Designing a minibinder against EngB

Target, the probable GTP-binding protein EngB from Gemmatimonadota: MAVKGGWRPDSSLPEVAFIGRSNVGKSSLLNLLVRRKAFARVSRTPGRTQEVNFFQVNQDFILVDLPGYGYAKVSKTKRHSWQPLIEGYMRMTTQLRGIVLLLDIRRDPNAEDLAMLDYLADLEVPTLVVITKVDKVGTAERRARLDAIVRAIAVDEGQVISSSAHTGAGRDELATAVAELVTQPAWRREPAP

Starting binder, 63 residues: MSEEQAKSLAAWLYSLMADEQREIAKKRIKEEGIKSGKDILKAFIKVMREYPDLSLKKYSLLQ

Backbone model:
């Protein structure tokens, strides 16, 4: 998608952006929200997760796929390349309605996850947390894992959705939350300096 | 948000609904005399939350 003034679409449609560590299941979750004819652009080369992708849903809104922030295997010096892309999006956006941050039920939030939550909170952007892959944890352990993650990230339970792209769990909750975000005013109507 | 945008967004939610959710939503729209796109959208959101697809409910913690 060619984008004037950068890599963004020249569009006034509302945007909801998805952020998460690599392999959290973001692409699979995004596909639950669209028909099989998703208009997603997918990087075909390994290590090209440092892109921002825009998925237009009908004529209603855009799902923004932000690059993973936990790609530590690149190196400490390369860690900033992910933050500049995410920060660049946040600085330039005039259509963002909210952020969906994805966490994996099988992993405790790490320092990078908490730093991302602090960053979003400091910006005062509406934020929803989706805990993915709940089908990968046995029924007896699932509640304890979810409670531990919610406690660790210190957010209200009303901001948290549990999901599985494999089973479809959480799709209705996420879709209605996205619809509500789309109806809100943009978080910021002018780019930041 | 324009009425046209609200109607289109409601149609998107409707496309995700199970048949039982759709029947509840249609009945509610008719019985309550709901006509505006914004009110239809609100009604669809409410139906999906009040009557979640039971095949998906076992993984939800929101209650």
């Amino acid at each position: 998608m060619a984008v004037k003034g950068g890599w963004r679409p020249d569009s006034s449609l509302p945007e909801v952006a998805f952020i998460g560590r690599s392999n959290v299941g973001k692409s699979s979750l995004l596909n639950l929200l669209v028909r099989r004819k998703a208009f997603a652009r997918v990087s075909r080369t390994p290590g090209r997760t440092q892109e921002v992708n825009f998925f237009q849903v009908n004529q209603d809104f855009i799902l923004v796929d932000l690059p993973g922030y936990g790609y530590a295997k690149v190196s400490k010096t390369k860690r900033h390349s992910w933050q500049p892309l995410i920060e660049g999006y946040m600085r330039m956006t005039t259509q963002l309605r909210g952020i969906v941050l994805l966490l994996d039920i099988r992993r405790d939030p790490n320092a990078e996850d908490l730093a991302m939550l602090d960053y979003l909170a400091d910006l005062e952007v509406p934020t929803l947390v989706v805990i993915t892959k709940v089908d990968k944890v046995g029924t007896a352990e699932r509640r304890a894992r979810l409670d531990a993650i919610v406690r660790a990230i210190a957010v209200d339970e009303g901001q948290v959705i549990s999901s599985s792209a494999h089973t479809g769990a959480g799709r209705d909750e996420l879709a209605t939350a996205v619809a509500e975000l789309v109806t809100q005013p943009a978080w910021r109507r002018e780019p930041a300096p | 948000m324009s009425e046209e945008q609200a109607k289109s967004l409601a149609a998107w939610l409707y496309s995700l609904m199970a048949d039982e959710q759709r029947e509840i939503a249609k009945k509610r729209i008719k019985e309550e005399g709901i006509k505006s796109g914004k009110d239809i959208l609100k009604a669809f959101i409410k139906v999906m939350r009040e009557y979640p697809d039971l095949s998906l409910k076992k993984y939800s913690l929101l209650q």

The site centres on the target's helical stretch from R171 to T183, flanked by L33, R35, V57, D60 and F61 on one side and R142, L146 and T167 on the other. All structures and binding effects here come from computer modelling, and none is measured. Every swap is in the binder, and each mutant is built on and compared with the current lead, initially the starting design.

Problem 1. What happens with Q5R in helix 1 and S60L in the tail loop?

Solution. The mutant ranks far worse. Q5 and S60 only graze target D60 and S162, respectively, yet the mutant cannot be placed confidently. Such faint contacts do not explain the drop.

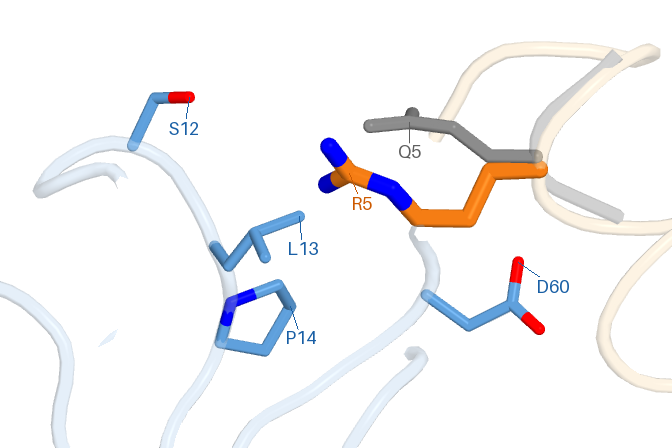
Q5R near target P14 and D60, with the old side chain gray, the new one orange and target residues blue. In every panel, a dashed line is a polar contact in that particular model; the text follows the consensus of the predictions, so the two can differ.

Problem 2. How do L16I in helix 1 and M48K in helix 3 fare?

Solution. They are expected to hurt badly. L16 rests against target R171, and M48 against target D172 and T176; the mutant has no reliable pose. Branching near the backbone at 16 or charge at 48 may disturb that fit.

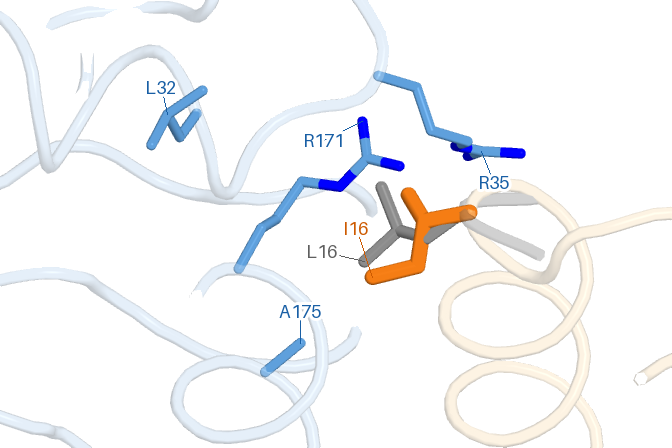
L16I beside target R35 and R171.

Problem 3. Consider Q5R and L9I in helix 1, with Y59D and L62P in the tail. What results?

Solution. This mutant ranks better and becomes the current lead. R5 lies against target D60, a plausible charge match. I9 keeps target A179 and trades F61 and V182 for D60. D59 gives up the tyrosine's contacts, merely brushing target R142, and P62 makes no lasting contact. No swap earns sole credit, but since R5 is tolerated here, suspicion in Problem 1 falls on S60L.

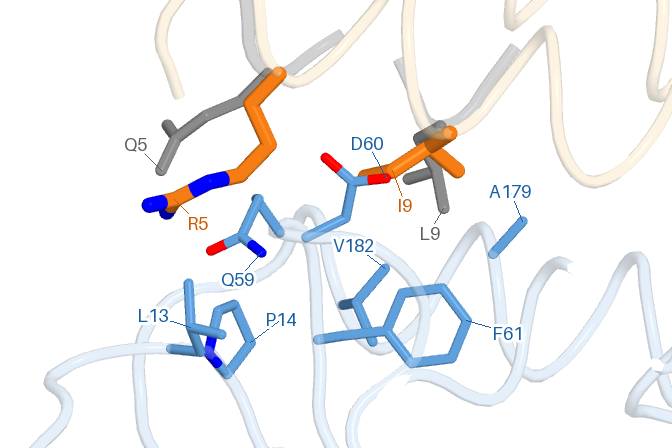
L9I and Q5R among target D60, F61, A179 and V182.

Problem 4. What comes of L16A, L41I in helix 3, and the tail swaps L56A and K57R?

Solution. The ranking falls sharply. A16 keeps a backbone hydrogen bond to target R171 but loses the leucine's packing against R35 and R171. A56 comes away from target G168 and R171. I41 reaches target T183 and R57 retains T167, so the two shortened side chains seem the likelier cause.

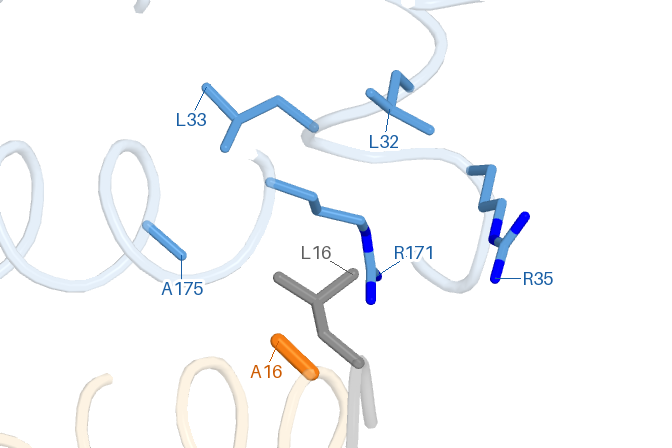
L16A near target R35 and R171.

Problem 5. Do I9E, L16E, L56E and, in helix 2, Q21R help or hurt?

Solution. They are expected to hurt severely, and no trustworthy complex emerges. Three greasy contact residues turn acidic, which probably makes them costly to bury. Q21's hydrogen bond to target D172 is also at stake.

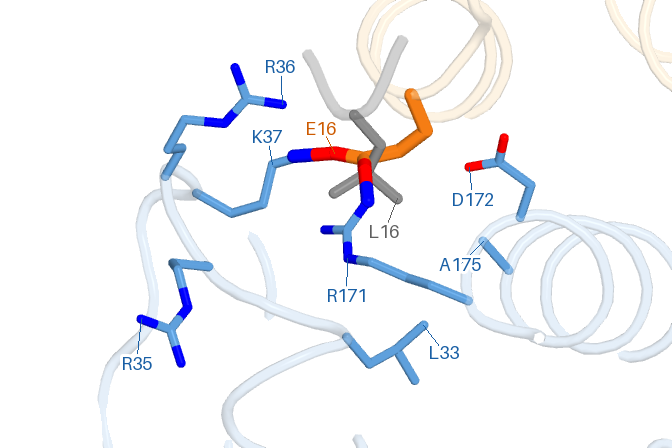
L16E near target R35, R171 and D172.

Problem 6. Where do R49K in helix 3 and L56K rank?

Solution. About level with the current lead, which stays. K49 preserves the salt bridge to target E180 without the arginine's hydrogen bond to T176. K56 still lies on target G168, though near the like charge of R171. Lysine's long carbon chain may stand in for leucine.

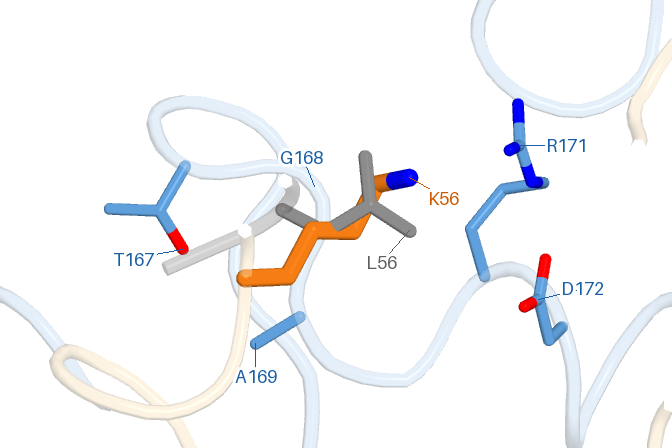
L56K beside target G168 and R171.

Problem 7. What is the effect of R5Q, L13D, Q21N and L41F?

Solution. The mutant ranks much worse, with its placement uncertain. Binder L13 covers target A175 and A179, a nonpolar patch offering aspartate no partner. That is a plausible cause, though the other swaps may contribute.

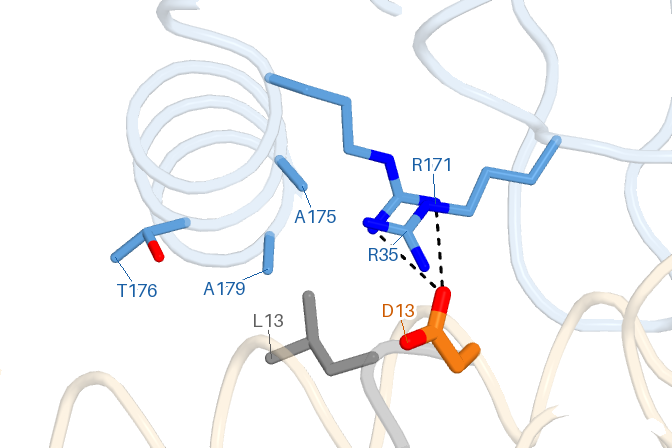
L13D facing target A175 and A179.

Problem 8. How does L13Y with R49K compare?

Solution. Far worse. Y13 keeps both target alanines and adds a hydrogen bond to T176, but binder I9, Q21 and M48 lose contacts, and K49 hardly reaches target E180. Since K49 is tolerated in Problem 6, the bulky ring probably pushes its neighbours off the target helix.

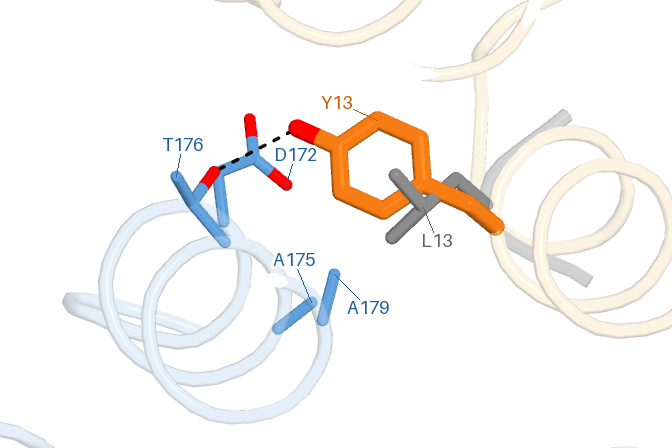
L13Y against target A175, T176 and A179.

Problem 9. What follows from M1F at the N-terminus, L41D, R49Q and K57D?

Solution. A large predicted loss, with no dependable binding pose. Glutamine cannot reproduce R49's salt bridge to target E180, and D41 puts charge near target A179. The swaps also alter residues touching target T183 and T167, so blame cannot be assigned.

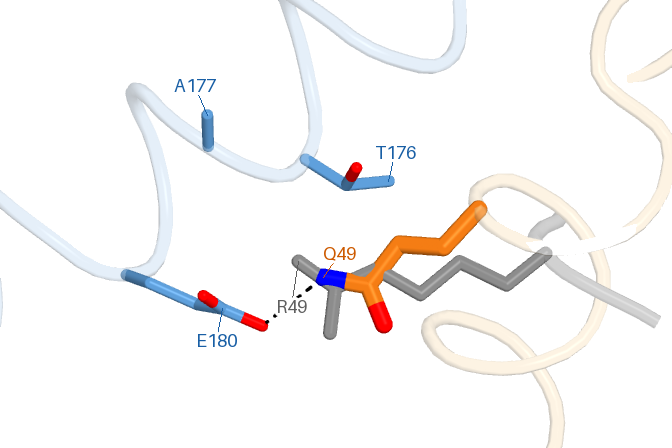
R49Q near target T176 and E180.

Problem 10. How do I45R in helix 3 and L56T perform?

Solution. The pair ranks far worse. R45 keeps the isoleucine's contacts with target T176 and A179 and gains a salt bridge to E180, but binder R49 loses its bonds to T176 and E180. The arginines may compete for one partner. Meanwhile the shorter T56 lets go of target G168 and R171.

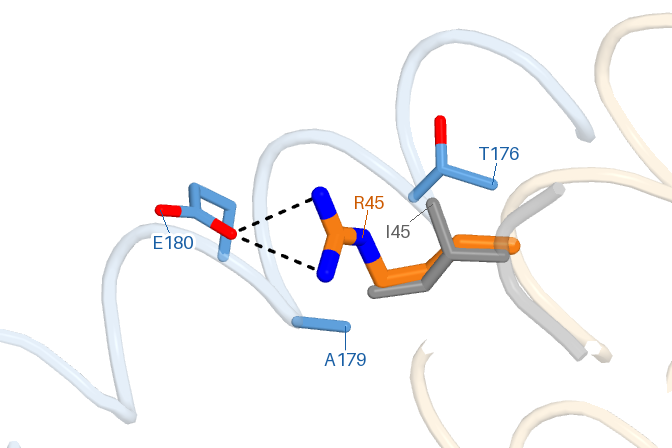
I45R beside target T176, A179 and E180.

Problem 11. What do R5G, L16Y, Q21K and D59I do together?

Solution. They are expected to hurt greatly. Y16 hydrogen-bonds to the target backbone at L32 and L33, and K21 pairs with target D172, while G5 and I59 make only glancing contact. The binder shifts, taking its L13 off target A179 and its L56 off G168. The new bonds apparently cannot offset the altered fit.

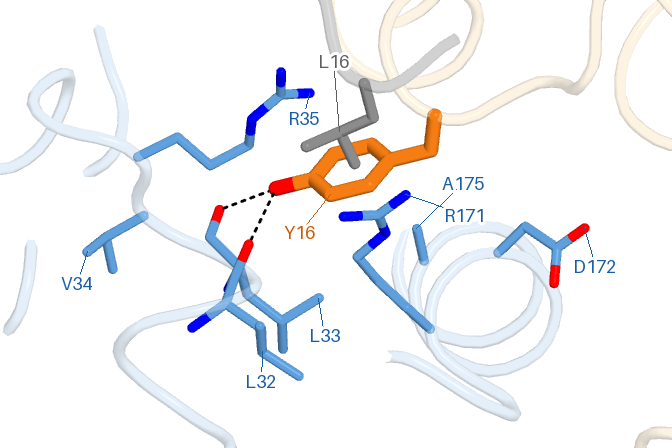
L16Y among target L32, L33, R35 and R171.

Problem 12. What is predicted for R5Y, W12M and L16Q in helix 1, plus R49H?

Solution. A steep fall in rank, with no convincing complex. W12 fills a nonpolar pocket of target L33, V57, F61, A175 and V178 and hydrogen-bonds to L33's backbone. Methionine offers neither the ring nor the bond, though the simultaneous changes at 5, 16 and 49 could matter too.

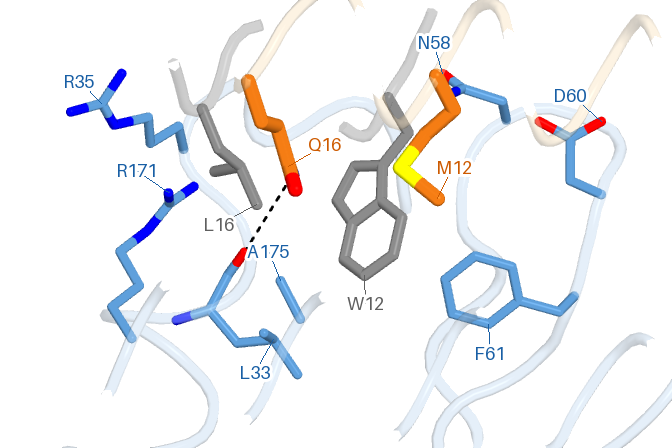
W12M and L16Q near target L33, R35, F61 and R171.

Problem 13. How do I45L and K57N rank?

Solution. Worse. L45 keeps target T176 but moves from A179 to E180, N57 leaves target T167, and binder R49 loses its hydrogen bond to T176. That bond is dispensable in Problem 6, so the shape at 45 or the lost tail contact may matter more.

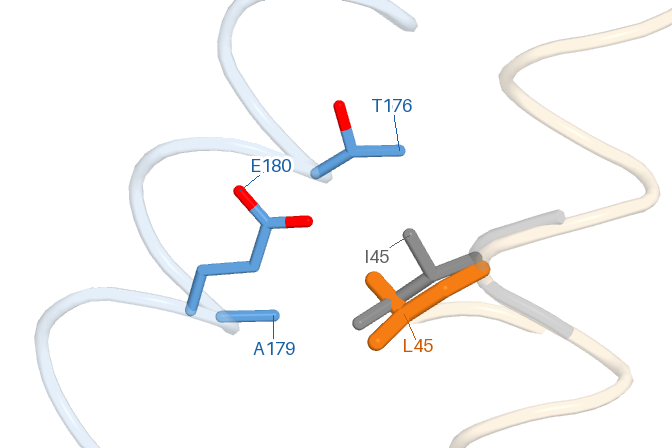
I45L against target T176, A179 and E180.

Problem 14. What about W12F and Q21R?

Solution. This mutant ranks much worse. F12 still touches target L33, V57 and F61, but no longer A175 or V178, and it cannot donate the hydrogen bond to L33. R21 fails to replace the glutamine's bond to target D172. An underfilled pocket is a likely contributor.

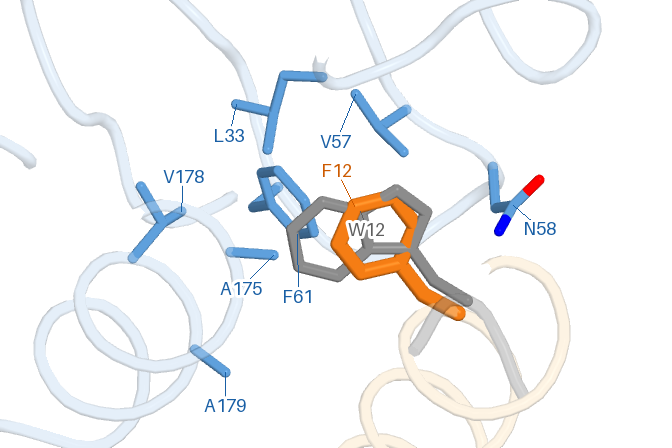
W12F among target L33, V57, F61, A175 and V178.

Problem 15. What is the outcome of R5Q, R49K, K57Q and K58E?

Solution. Essentially no change, so the current lead stays. Q5 hydrogen-bonds to the backbone of target D60, and K49 holds E180. Q57 leaves target T167, while the previously unengaged position 58 gains a salt bridge to target R142 and contact with V134. Gains and losses may cancel.

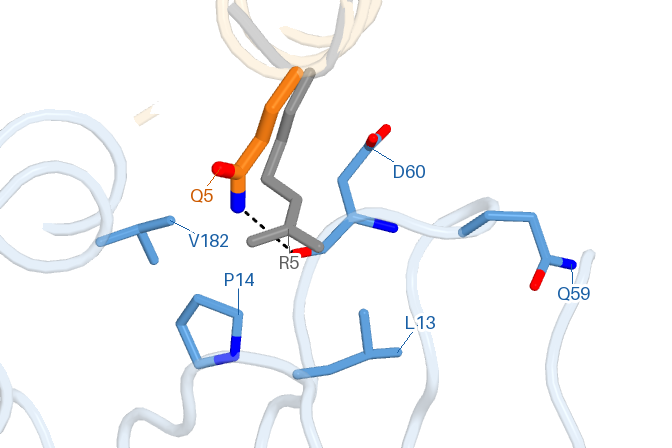
R5Q near target P14 and D60.

Problem 16. How do S8G and S15D in helix 1 fare?

Solution. They are expected to help, and this mutant becomes the current lead. G8 gives up the serine's hydrogen bond to target D60, while binder R5 gains one to D60's backbone. Position 15, formerly just skimming target R35, now makes a backbone hydrogen bond with it. Glycine may let the helix settle, and aspartate may suit the nearby positive charge, but neither swap is tested alone.

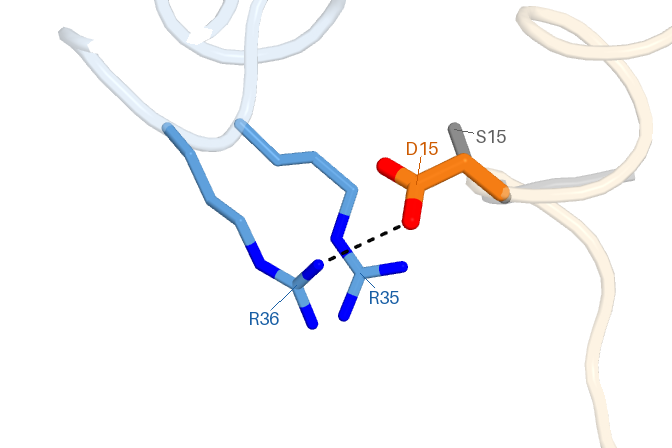
S15D beside target R35 and R36.

Problem 17. What happens with I9W and W12L?

Solution. The mutant ranks far worse and finds no credible pose. I9 fits against target F61, A179 and V182, where tryptophan may be too large. Leucine at 12 probably underfills the pocket and cannot supply the side-chain hydrogen bond to target L33.

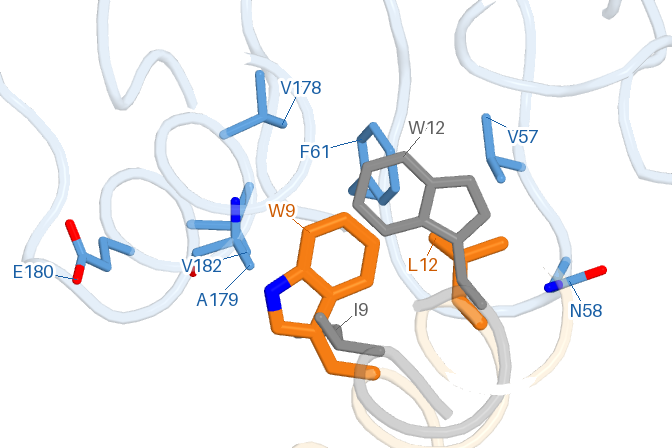
W12L and I9W near target V57, F61, V178 and A179.

The best design is the mutant from Problem 16. It carries Q5R, S8G, L9I, S15D, Y59D and L62P, ranks far better than the start, and has a confidently predicted interface.

Final binder: MSEERAKGIAAWLYDLMADEQREIAKKRIKEEGIKSGKDILKAFIKVMREYPDLSLKKDSLPQ

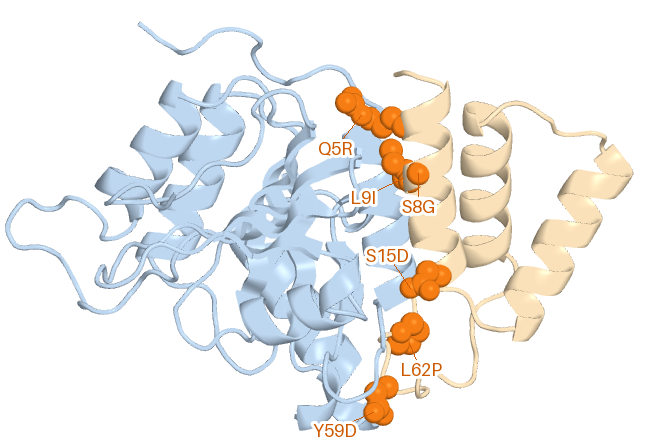
The final complex, with the target pale blue, the binder pale orange and side chains that differ from the start as orange spheres.

The predictions favor a closely fitted nonpolar core on helix 1: tryptophan at 12 for the pocket between target L33, F61 and V178, and medium aliphatic residues at 9, 13 and 16 against target A179, A175 and R171. On helix 3 they favor I45 and M48 over target T176, with arginine or lysine at 49 for target E180. In the tail, leucine or lysine at 56 covers target G168, and in the final model D59 pairs with target R142 while L61 rests on target L146. At the rim, arginine or glutamine at 5 suits target D60, and G8 with D15 is favored as a pair.

Because the swaps come in groups, the cautions are inferences. The predictions argue against replacing W12, putting acids or larger rings at 9, 13 or 16, shortening 16 or 56, and adding new polar bonds at the expense of existing packing.